# Antibody Fv variants against ribosomal silencing factor RsfS

Target, RsfS from Eubacteriales: MEKMIKKIHELLLDKKAQDIVTLSLKEVTTIADYFIVATGTSSTHINALSEHIEKELAKEHVYPKHKEGKLRGEWVLMDYTDIVIHIFNKELRSYYDLERIWNDAKRIEI

Starting Fv: VH: EVQLVESGGGLVQPGGSLKLSCAASGFTISYDDMNWVRQAPGKGLEWVARILSKVLAGDTYYADSVKDRFTISRDDSKNTAYLQMNNLKTEDTAVYYCARLDIGDFFGFDYWGQGTLVTVSS VL: QTVVTQEPSLTVSPGGTVTLTCGSSTGAVTTGNYANWVQQKPGQAPRGLIGSTSNRVSGTPARFSGSLLGGKAALTLSGVQPEDEAEYYCLLLASSYNVFGGGTKLTVL

The predicted pose of the binder on its target:
Amino acid sequence: MEKMIKKIHELLLDKKAQDIVTLSLKEVTTIADYFIVATGTSSTHINALSEHIEKELAKEHVYPKHKEGKLRGEWVLMDYTDIVIHIFNKELRSYYDLERIWNDAKRIEI
Amino acid sequence: EVQLVESGGGLVQPGGSLKLSCAASGFTISYDDMNWVRQAPGKGLEWVARILSKVLAGDTYYADSVKDRFTISRDDSKNTAYLQMNNLKTEDTAVYYCARLDIGDFFGFDYWGQGTLVTVSS
Amino acid sequence: QTVVTQEPSLTVSPGGTVTLTCGSSTGAVTTGNYANWVQQKPGQAPRGLIGSTSNRVSGTPARFSGSLLGGKAALTLSGVQPEDEAEYYCLLLASSYNVFGGGTKLTVL
């Protein structure tokens, strides 16, 4: 289990993210090795989660290749190259249903 | 100017295959969800398939009526989406539109192509 | 299987106001359905008007507004023009699917 995945999971838990899931995509796509998916309860909460992750990872000189907020903070994407973090509100998480790929991706228990 | 241009439609017999293309210009599709929507003669719009942007793993979704017969794909380097249609039925006769779902603040179908006609007839 | 229901047809006078509605068989329409409205004139490709319940596509005239009304998505045209005569489709985005309504034919007399 990658040390970085555990770190991001802890940072999400620190700020009370909901339903944190990590998917291994190594046998599914070449775009990224892992997705980390979490639910925030508001745009303010989602923004706080993303800022906490970015700030704490910057202390270890880890920076995102790309970070983007969508729908006025209802969804934040953080691309750390091998790891892509998606923080959704509940509705968007259900719409995109990234957990649907569970049959094709290995779920990683933290 | 944003433009979506469909091609590859035509006349085909039942059980045949066609591959549709949707070439985009004026924007880069790599961060957008791409969709196919069809309209049978004299009927309403029917959503057919969706392929997500690459940052969402390029996952695919299909209407039940086309599942296992149609395959949506994308080639972001060519700025093009595709619809492979196999085992075509007369019920698949329609104008096929390509549409972009803008996943920014709009979150809706803002750009549509002009359509390509597929006729499935004996 | 979700069914999206729209009025089959509506008539409005030029300069009048009309509201088209869009209901779901699974319950009340909310902002979480990200309702879209699409216009189609005879012989033409569809044109996006509204996304995410109320957001206008660039170029959508200000007389078109989207909202939620009584558990349905609503498209309101204020100050209707003759060129607004068209078919209007509602599209609901819910879970992993996209569902069109049957369309409303708007006649401007």
């Amino acid at each position: 289990m990658e040390k970085m995945i555990k770190k991001i999971h802890e940072l999400l838990l620190d700020k009370k993210a909901q339903d944190i899931v990590t998917l291994s995509l190594k046998e599914v796509t070449t775009i990224a090795d892992y997705f980390i998916v979490a639910t925030g309860t508001s745009s303010t909460h989602i923004n706080a989660l993303s800022e906490h992750i970015e700030k704490e990872l910057a202390k270890e000189h880890v920076y995102p290749k790309h970070k983007e907020g969508k729908l006025r903070g209802e969804w934040v994407l953080m691309d750390y190259t091998d790891i892509v973090i998606h923080i959704f509100n509940k509705e968007l998480r259900s719409y995109y249903d990234l957990e649907r790929i569970w049959n094709d991706a290995k779920r990683i228990e933290i | 100017e944003v433009q979506l241009v469909e091609s590859g439609g035509g006349l085909v017999q039942p059980g045949g295959s066609l591959k549709l293309s949707c070439a985009a210009s004026g924007f880069t599709i790599s961060y957008d969800d791409m969709n196919w929507v069809r309209q049978a003669p004299g009927k309403g719009l029917e959503w057919v398939a969706r392929i997500l942007s690459k940052v969402l793993a390029g996952d695919t979704y299909y209407a039940d009526s086309v599942k296992d017969r149609f395959t949506i794909s994308r080639d972001d380097s060519k700025n093009t989406a595709y619809l492979q249609m196999n085992n075509l039925k007369t019920e698949d006769t329609a104008v096929y539109y390509c549409a972009r779902l803008d996943i920014g603040d709009f979150f809706g179908f803002d750009y549509w192509g002009q359509g390509t006609l597929v006729t499935v007839s004996s | 299987q979700t069914v999206v229901t729209q009025e089959p047809s509506l008539t409005v006078s030029p300069g009048g106001t009309v509201t088209l509605t869009c209901g779901s068989s699974t319950g009340a329409v909310t902002t979480g359905n990200y309702a879209n409205w699409v216009q189609q004139k005879p012989g033409q490709a569809p044109r996006g008007l509204i996304g995410s319940t109320s957001n206008r596509v660039s170029g959508t005239p200000a007389r078109f507004s989207g909202s939620l009304l009584g558990g349905k998505a609503a498209l309101t045209l204020s100050g209707v023009q003759p060129e607004d005569e068209a078919e209007y489709y509602c599209l609901l985005l819910a879970s992993s699917y996209n569902v069109f309504g049957g369309g409303t034919k708007l006649t401007v007399l």

The site centred on a helical stretch of RsfS bearing L92, Y95, Y96 and L98, together with strand residues W75, L77 and H86 and a loop containing L71 and R72. Heavy CDR-H2 lay against the strands, with heavy L56 reaching from target W75 to Y96 and L98. Heavy CDR-H3 met the loop, and both chains engaged target Y95.

All structures and outcomes here are predictions, with no binding measurements behind them. Antibody residues are marked heavy or light, and numbering is sequential along each chain. Each mutant was compared with its parent, the best design up to that point.

## Heavy I103V

Heavy I103V scored level with the parent and was not kept. Valine, one carbon shorter, rested against target K70 and W75 as isoleucine had. A hydrogen bond from heavy D105 to the target L71 backbone disappeared at no evident cost.

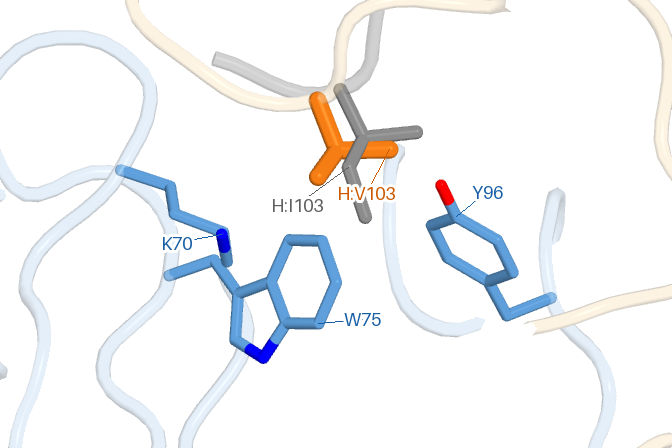
Heavy I103V, with the old side chain in gray, the new one in orange and target K70, W75 and Y96 in blue. Throughout, dashed lines are the polar contacts of just the one model drawn; only those that persist from model to model count as bonds in the text.

## Heavy L52N + D105I

Heavy L52N + D105I scored above the parent and replaced it. In CDR-H2, the more polar asparagine retained leucine's contact with target Y96. In CDR-H3, isoleucine gave up aspartate's hydrogen bonds to the backbone of target L71 and R72, and only grazed L71.

Elsewhere, heavy D33 settled against target Y96 and light Y34 gained a hydrogen bond to target N89, while heavy K54 left target I31. The gain could not be assigned to either change alone.

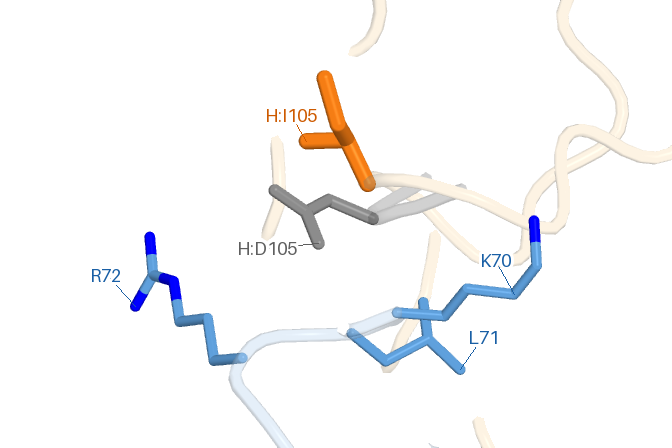
Heavy D105I beside target K70, L71 and R72.

## Heavy G58S + G104F + I105D

Heavy G58S + G104F + I105D scored above the parent, and all three changes were carried forward. Heavy F104 kept glycine's backbone hydrogen bond with target L71 and added a contact with target E68. The restored heavy D105 only brushed target L71, heavy S58 made no lasting contact, and heavy K54 returned to target I31. The added ring surface was a plausible source of the gain, but no mutant isolated it.

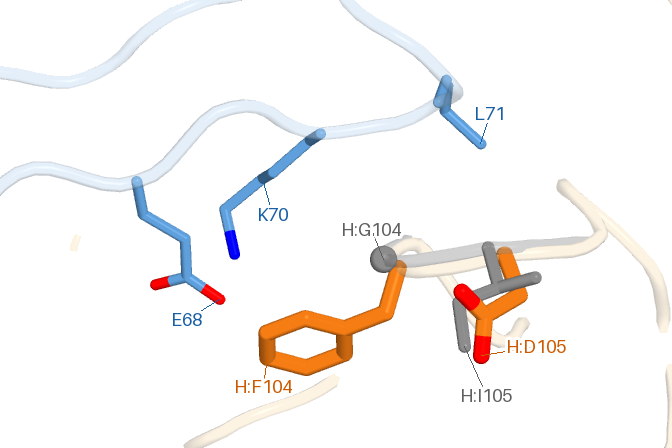
Heavy G104F and I105D with target E68, K70 and L71.

## Heavy R50L + I103F + F104D

With heavy R50L + I103F + F104D, the design scored far below the parent and was dropped. No reliable complex was predicted, leaving only the old contacts as a guide. Leucine could not supply the hydrogen bonds from heavy R50 to target Y95, and heavy F103 may have crowded target W75. Heavy D104 would also have put a negative charge near target E68.

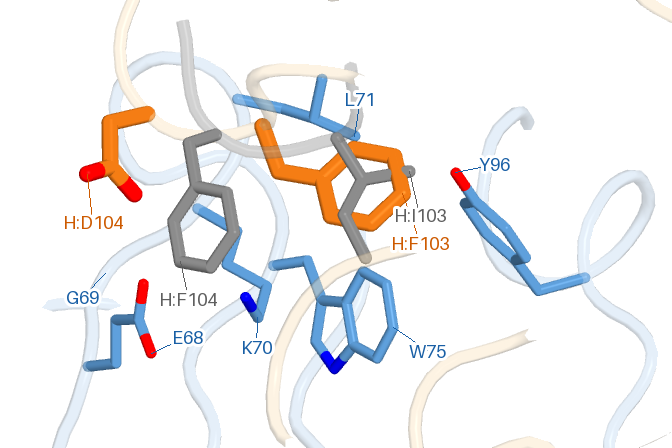
Heavy I103F and F104D with target E68, G69, K70, L71, W75 and Y96.

## Heavy A57W + D105F

The heavy A57W + D105F mutant scored far below the parent, which stayed in place. Its position on RsfS was uncertain. Heavy A57 had fitted against target F35 and W102, where tryptophan may have been too bulky. Heavy position 105 had accepted isoleucine earlier, which cast more suspicion on the tryptophan without clearing the phenylalanine.

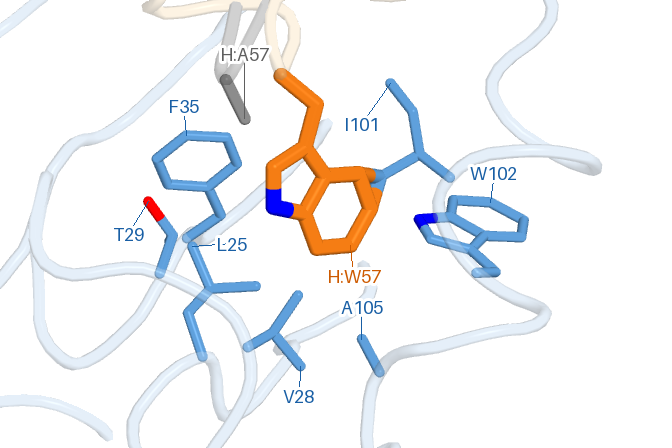
Heavy A57W among target L25, V28, T29, F35, I101, W102 and A105.

## Heavy A57D

Heavy A57D scored about the same as the parent and was not adopted. Aspartate kept the contact with target F35, traded target W102 for T29 and I31, and hydrogen-bonded to T29. Heavy V55 also reached target W75. The position apparently had room for a modest polar side chain, though the cost of shielding a charge from water may have offset the new bond.

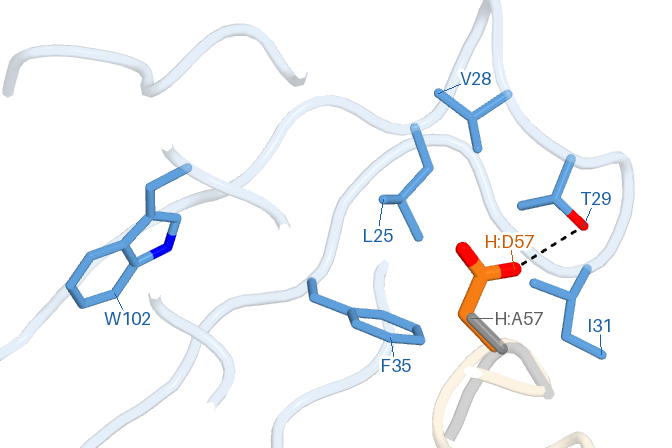
Heavy A57D among target L25, V28, T29, I31, F35 and W102.

## Heavy V55L + L56D

Heavy V55L + L56D fell far below the parent and was discarded. It yielded no dependable binding geometry. Heavy L56 had nestled among target W75, Y96 and L98, a hydrophobic patch likely to disfavor a carboxylate. Heavy V55 had touched target L77 and made a backbone hydrogen bond to target H86, an arrangement the larger leucine could also have disturbed.

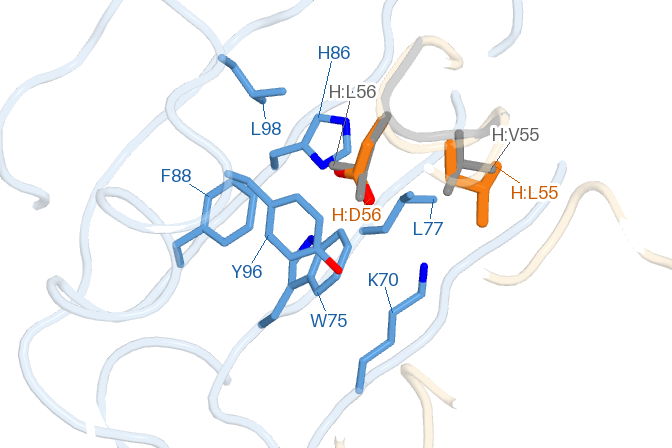
Heavy V55L and L56D with target K70, W75, L77, H86, F88, Y96 and L98.

## Heavy F106T

The single change heavy F106T scored far above the parent and became the new one. Its own contacts explained little: phenylalanine had skimmed target L71, and threonine skimmed target R72.

Around it, light N55 gained contact with target R72, light Y34 with target E91, and heavy V55 with target W75. Target Y95 lost its backbone hydrogen bond with heavy R50 and its packing against light N98. Removing a bulky, little-used ring may have let both chains seat differently.

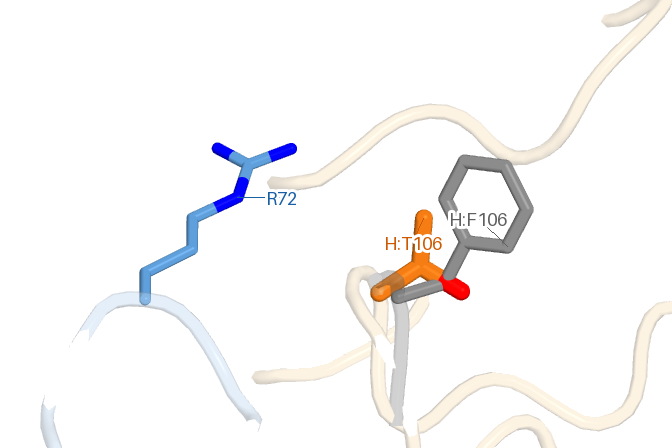
Heavy F106T next to target R72.

## Heavy N52R

Heavy N52R scored on a par with the parent, so asparagine stayed. Asparagine had lain against target Y96, whereas arginine only brushed target Y96 and I101, and the Fv shifted. Heavy D33 and R50 lost their hydrogen bonds to target Y96 and Y95, respectively. Heavy Y31 may have compensated by meeting target H66 and L77 and hydrogen-bonding to target D79.

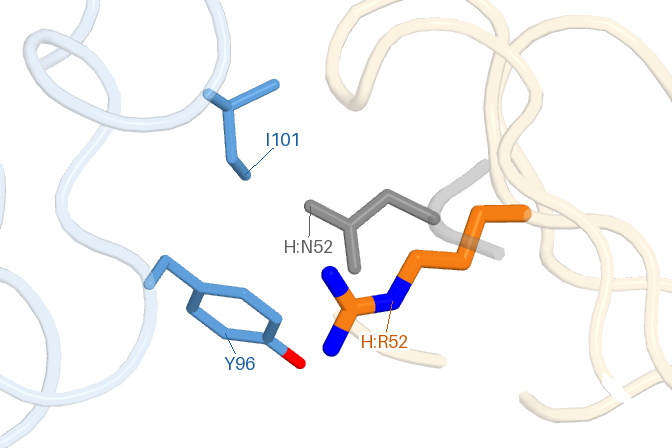
Heavy N52R with target Y96 and I101.

## Heavy L56Y + F104E

Combining heavy L56Y + F104E put the design far below the parent, and neither change was kept. The complex could not be modelled with confidence. Tyrosine may have been too large for leucine's place among target W75, Y96 and L98. Glutamate replaced the ring beside target E68, where like charges could have repelled.

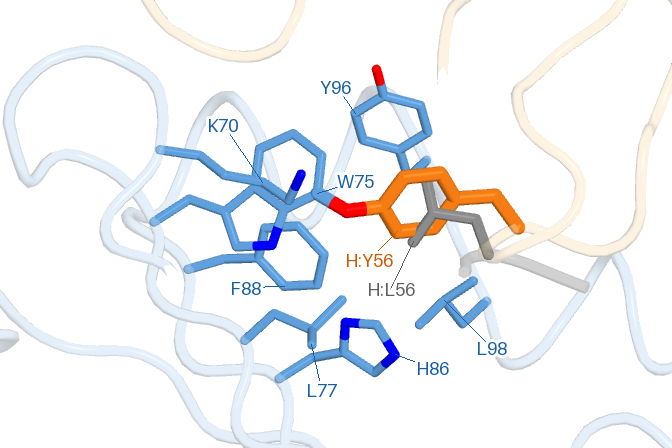
Heavy L56Y with target K70, W75, L77, H86, F88, Y96 and L98.

## Heavy R50S + L101Y

Heavy R50S + L101Y roughly tied with the parent, which was retained. Heavy R50 had hydrogen-bonded to target Y95 and heavy L101 had grazed it, but neither replacement held a steady contact. The Fv moved, taking heavy D33 and N52 off target Y96. As with heavy N52R, heavy Y31 engaged target H66, L77 and D79, suggesting an alternative placement that relied less on the target's two tyrosines.

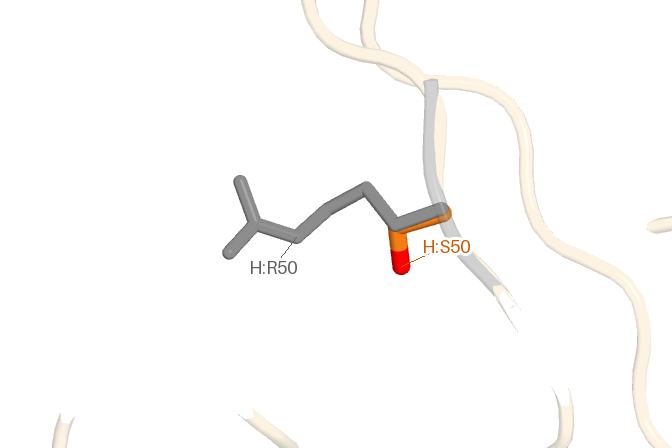
Heavy R50S, with the old binder laid onto the new pose and no target residue near enough to draw.

## Heavy R50V

On its own, heavy R50V scored far below the parent and was set aside. Valine lost both the hydrogen bond and the packing that arginine had made with target Y95. Heavy D33, L56 and A57 also lost packing against target Y96, L98 and F35, respectively. New CDR-H3 contacts with target W75 and R72 did not make up the difference. Arginine thus seemed important in the parent's placement, while the serine mutant may have escaped the penalty by shifting.

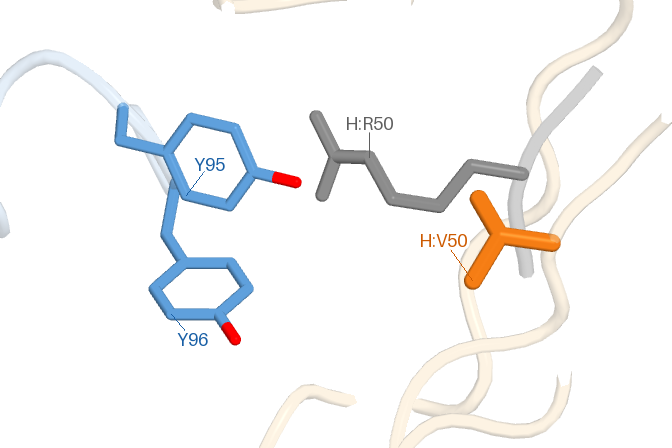
Heavy R50V beside target Y95 and Y96.

## Heavy D33I + N52F

Heavy D33I + N52F scored far below the parent and went no further. Isoleucine still touched target Y96 but could not hydrogen-bond to it. Phenylalanine spread across target Y95, Y96 and I101, while heavy R50 lost its hold on Y95. New contacts appeared elsewhere, including a hydrogen bond from light T31 to target E91. Extra hydrophobic contact seemed a poor substitute for the polar bonds to the tyrosines, though the two changes were not separated.

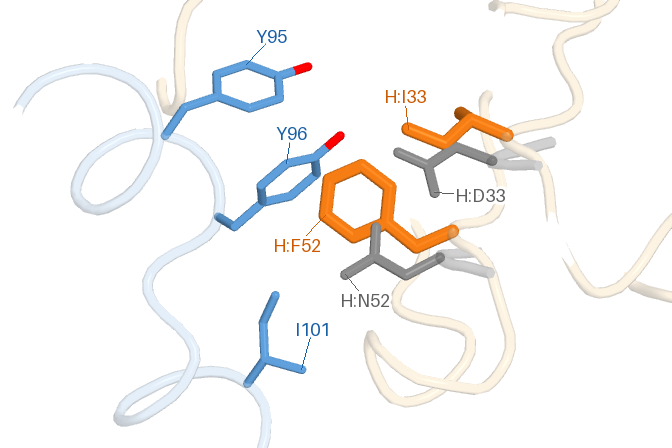
Heavy D33I and N52F with target Y95, Y96 and I101.

## Heavy F104R + D105G + F107M

Heavy F104R + D105G + F107M came in far below the parent and was not kept. Arginine only grazed target E68 despite their opposite charges, and the backbone bond to target L71 was gone. Glycine removed the parent's salt bridge from heavy D105 to target R72, and light N55 lost R72 too. Heavy F107 had contacted target L71, L92, Y95 and Y96, whereas methionine scarcely reached L92 and Y96. Any of these losses could have contributed.

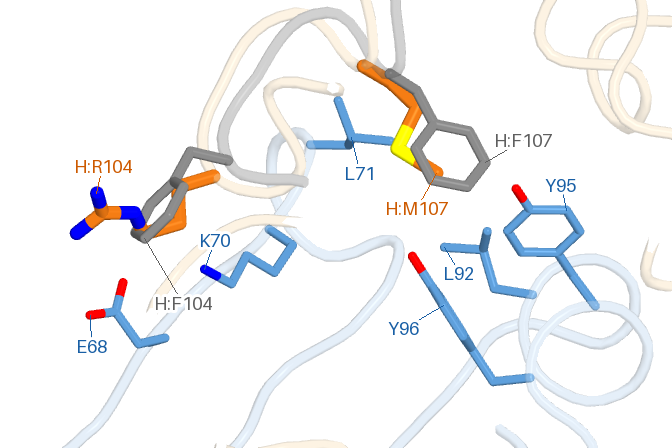
Heavy F104R and F107M with target E68, K70, L71, L92, Y95 and Y96.

## The resulting design

The best design was the heavy F106T mutant, which scored far above the start and differed from it by heavy L52N + G58S + G104F + F106T. Its interface was predicted with confidence.

Final Fv: VH: EVQLVESGGGLVQPGGSLKLSCAASGFTISYDDMNWVRQAPGKGLEWVARINSKVLASDTYYADSVKDRFTISRDDSKNTAYLQMNNLKTEDTAVYYCARLDIFDTFGFDYWGQGTLVTVSS VL: QTVVTQEPSLTVSPGGTVTLTCGSSTGAVTTGNYANWVQQKPGQAPRGLIGSTSNRVSGTPARFSGSLLGGKAALTLSGVQPEDEAEYYCLLLASSYNVFGGGTKLTVL

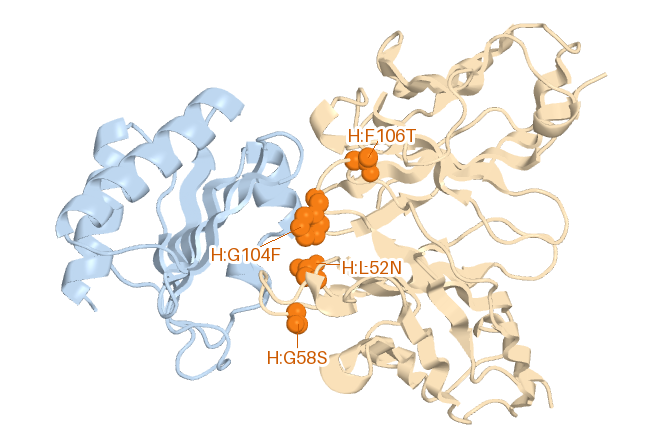
The whole complex, with RsfS in pale blue, the Fv in pale orange and side chains that differ from the start as orange spheres.

## What RsfS wants from a binder

The predictions favored both polar partners and packing around target Y95 and Y96. Heavy D33, heavy R50 and light N98 supplied hydrogen bonds, and heavy F107 supplied an aromatic face. Medium-sized aliphatic residues at heavy V55 and L56 suited the patch formed by target W75, L77 and L98. At the target's L71 and R72 loop, the preferred combination was a ring at heavy 104, aspartate at heavy 105 and the smaller threonine at heavy 106. Only the threonine's benefit was shown in isolation.

The predictions argued directly against valine at heavy 50. Less certainly, because the changes came in groups, they disfavored a charge or large ring at heavy 56, great bulk at heavy 57, acids at heavy 104, a hydrophobic pair at heavy 33 and 52, and replacing heavy F104, D105 and F107 together.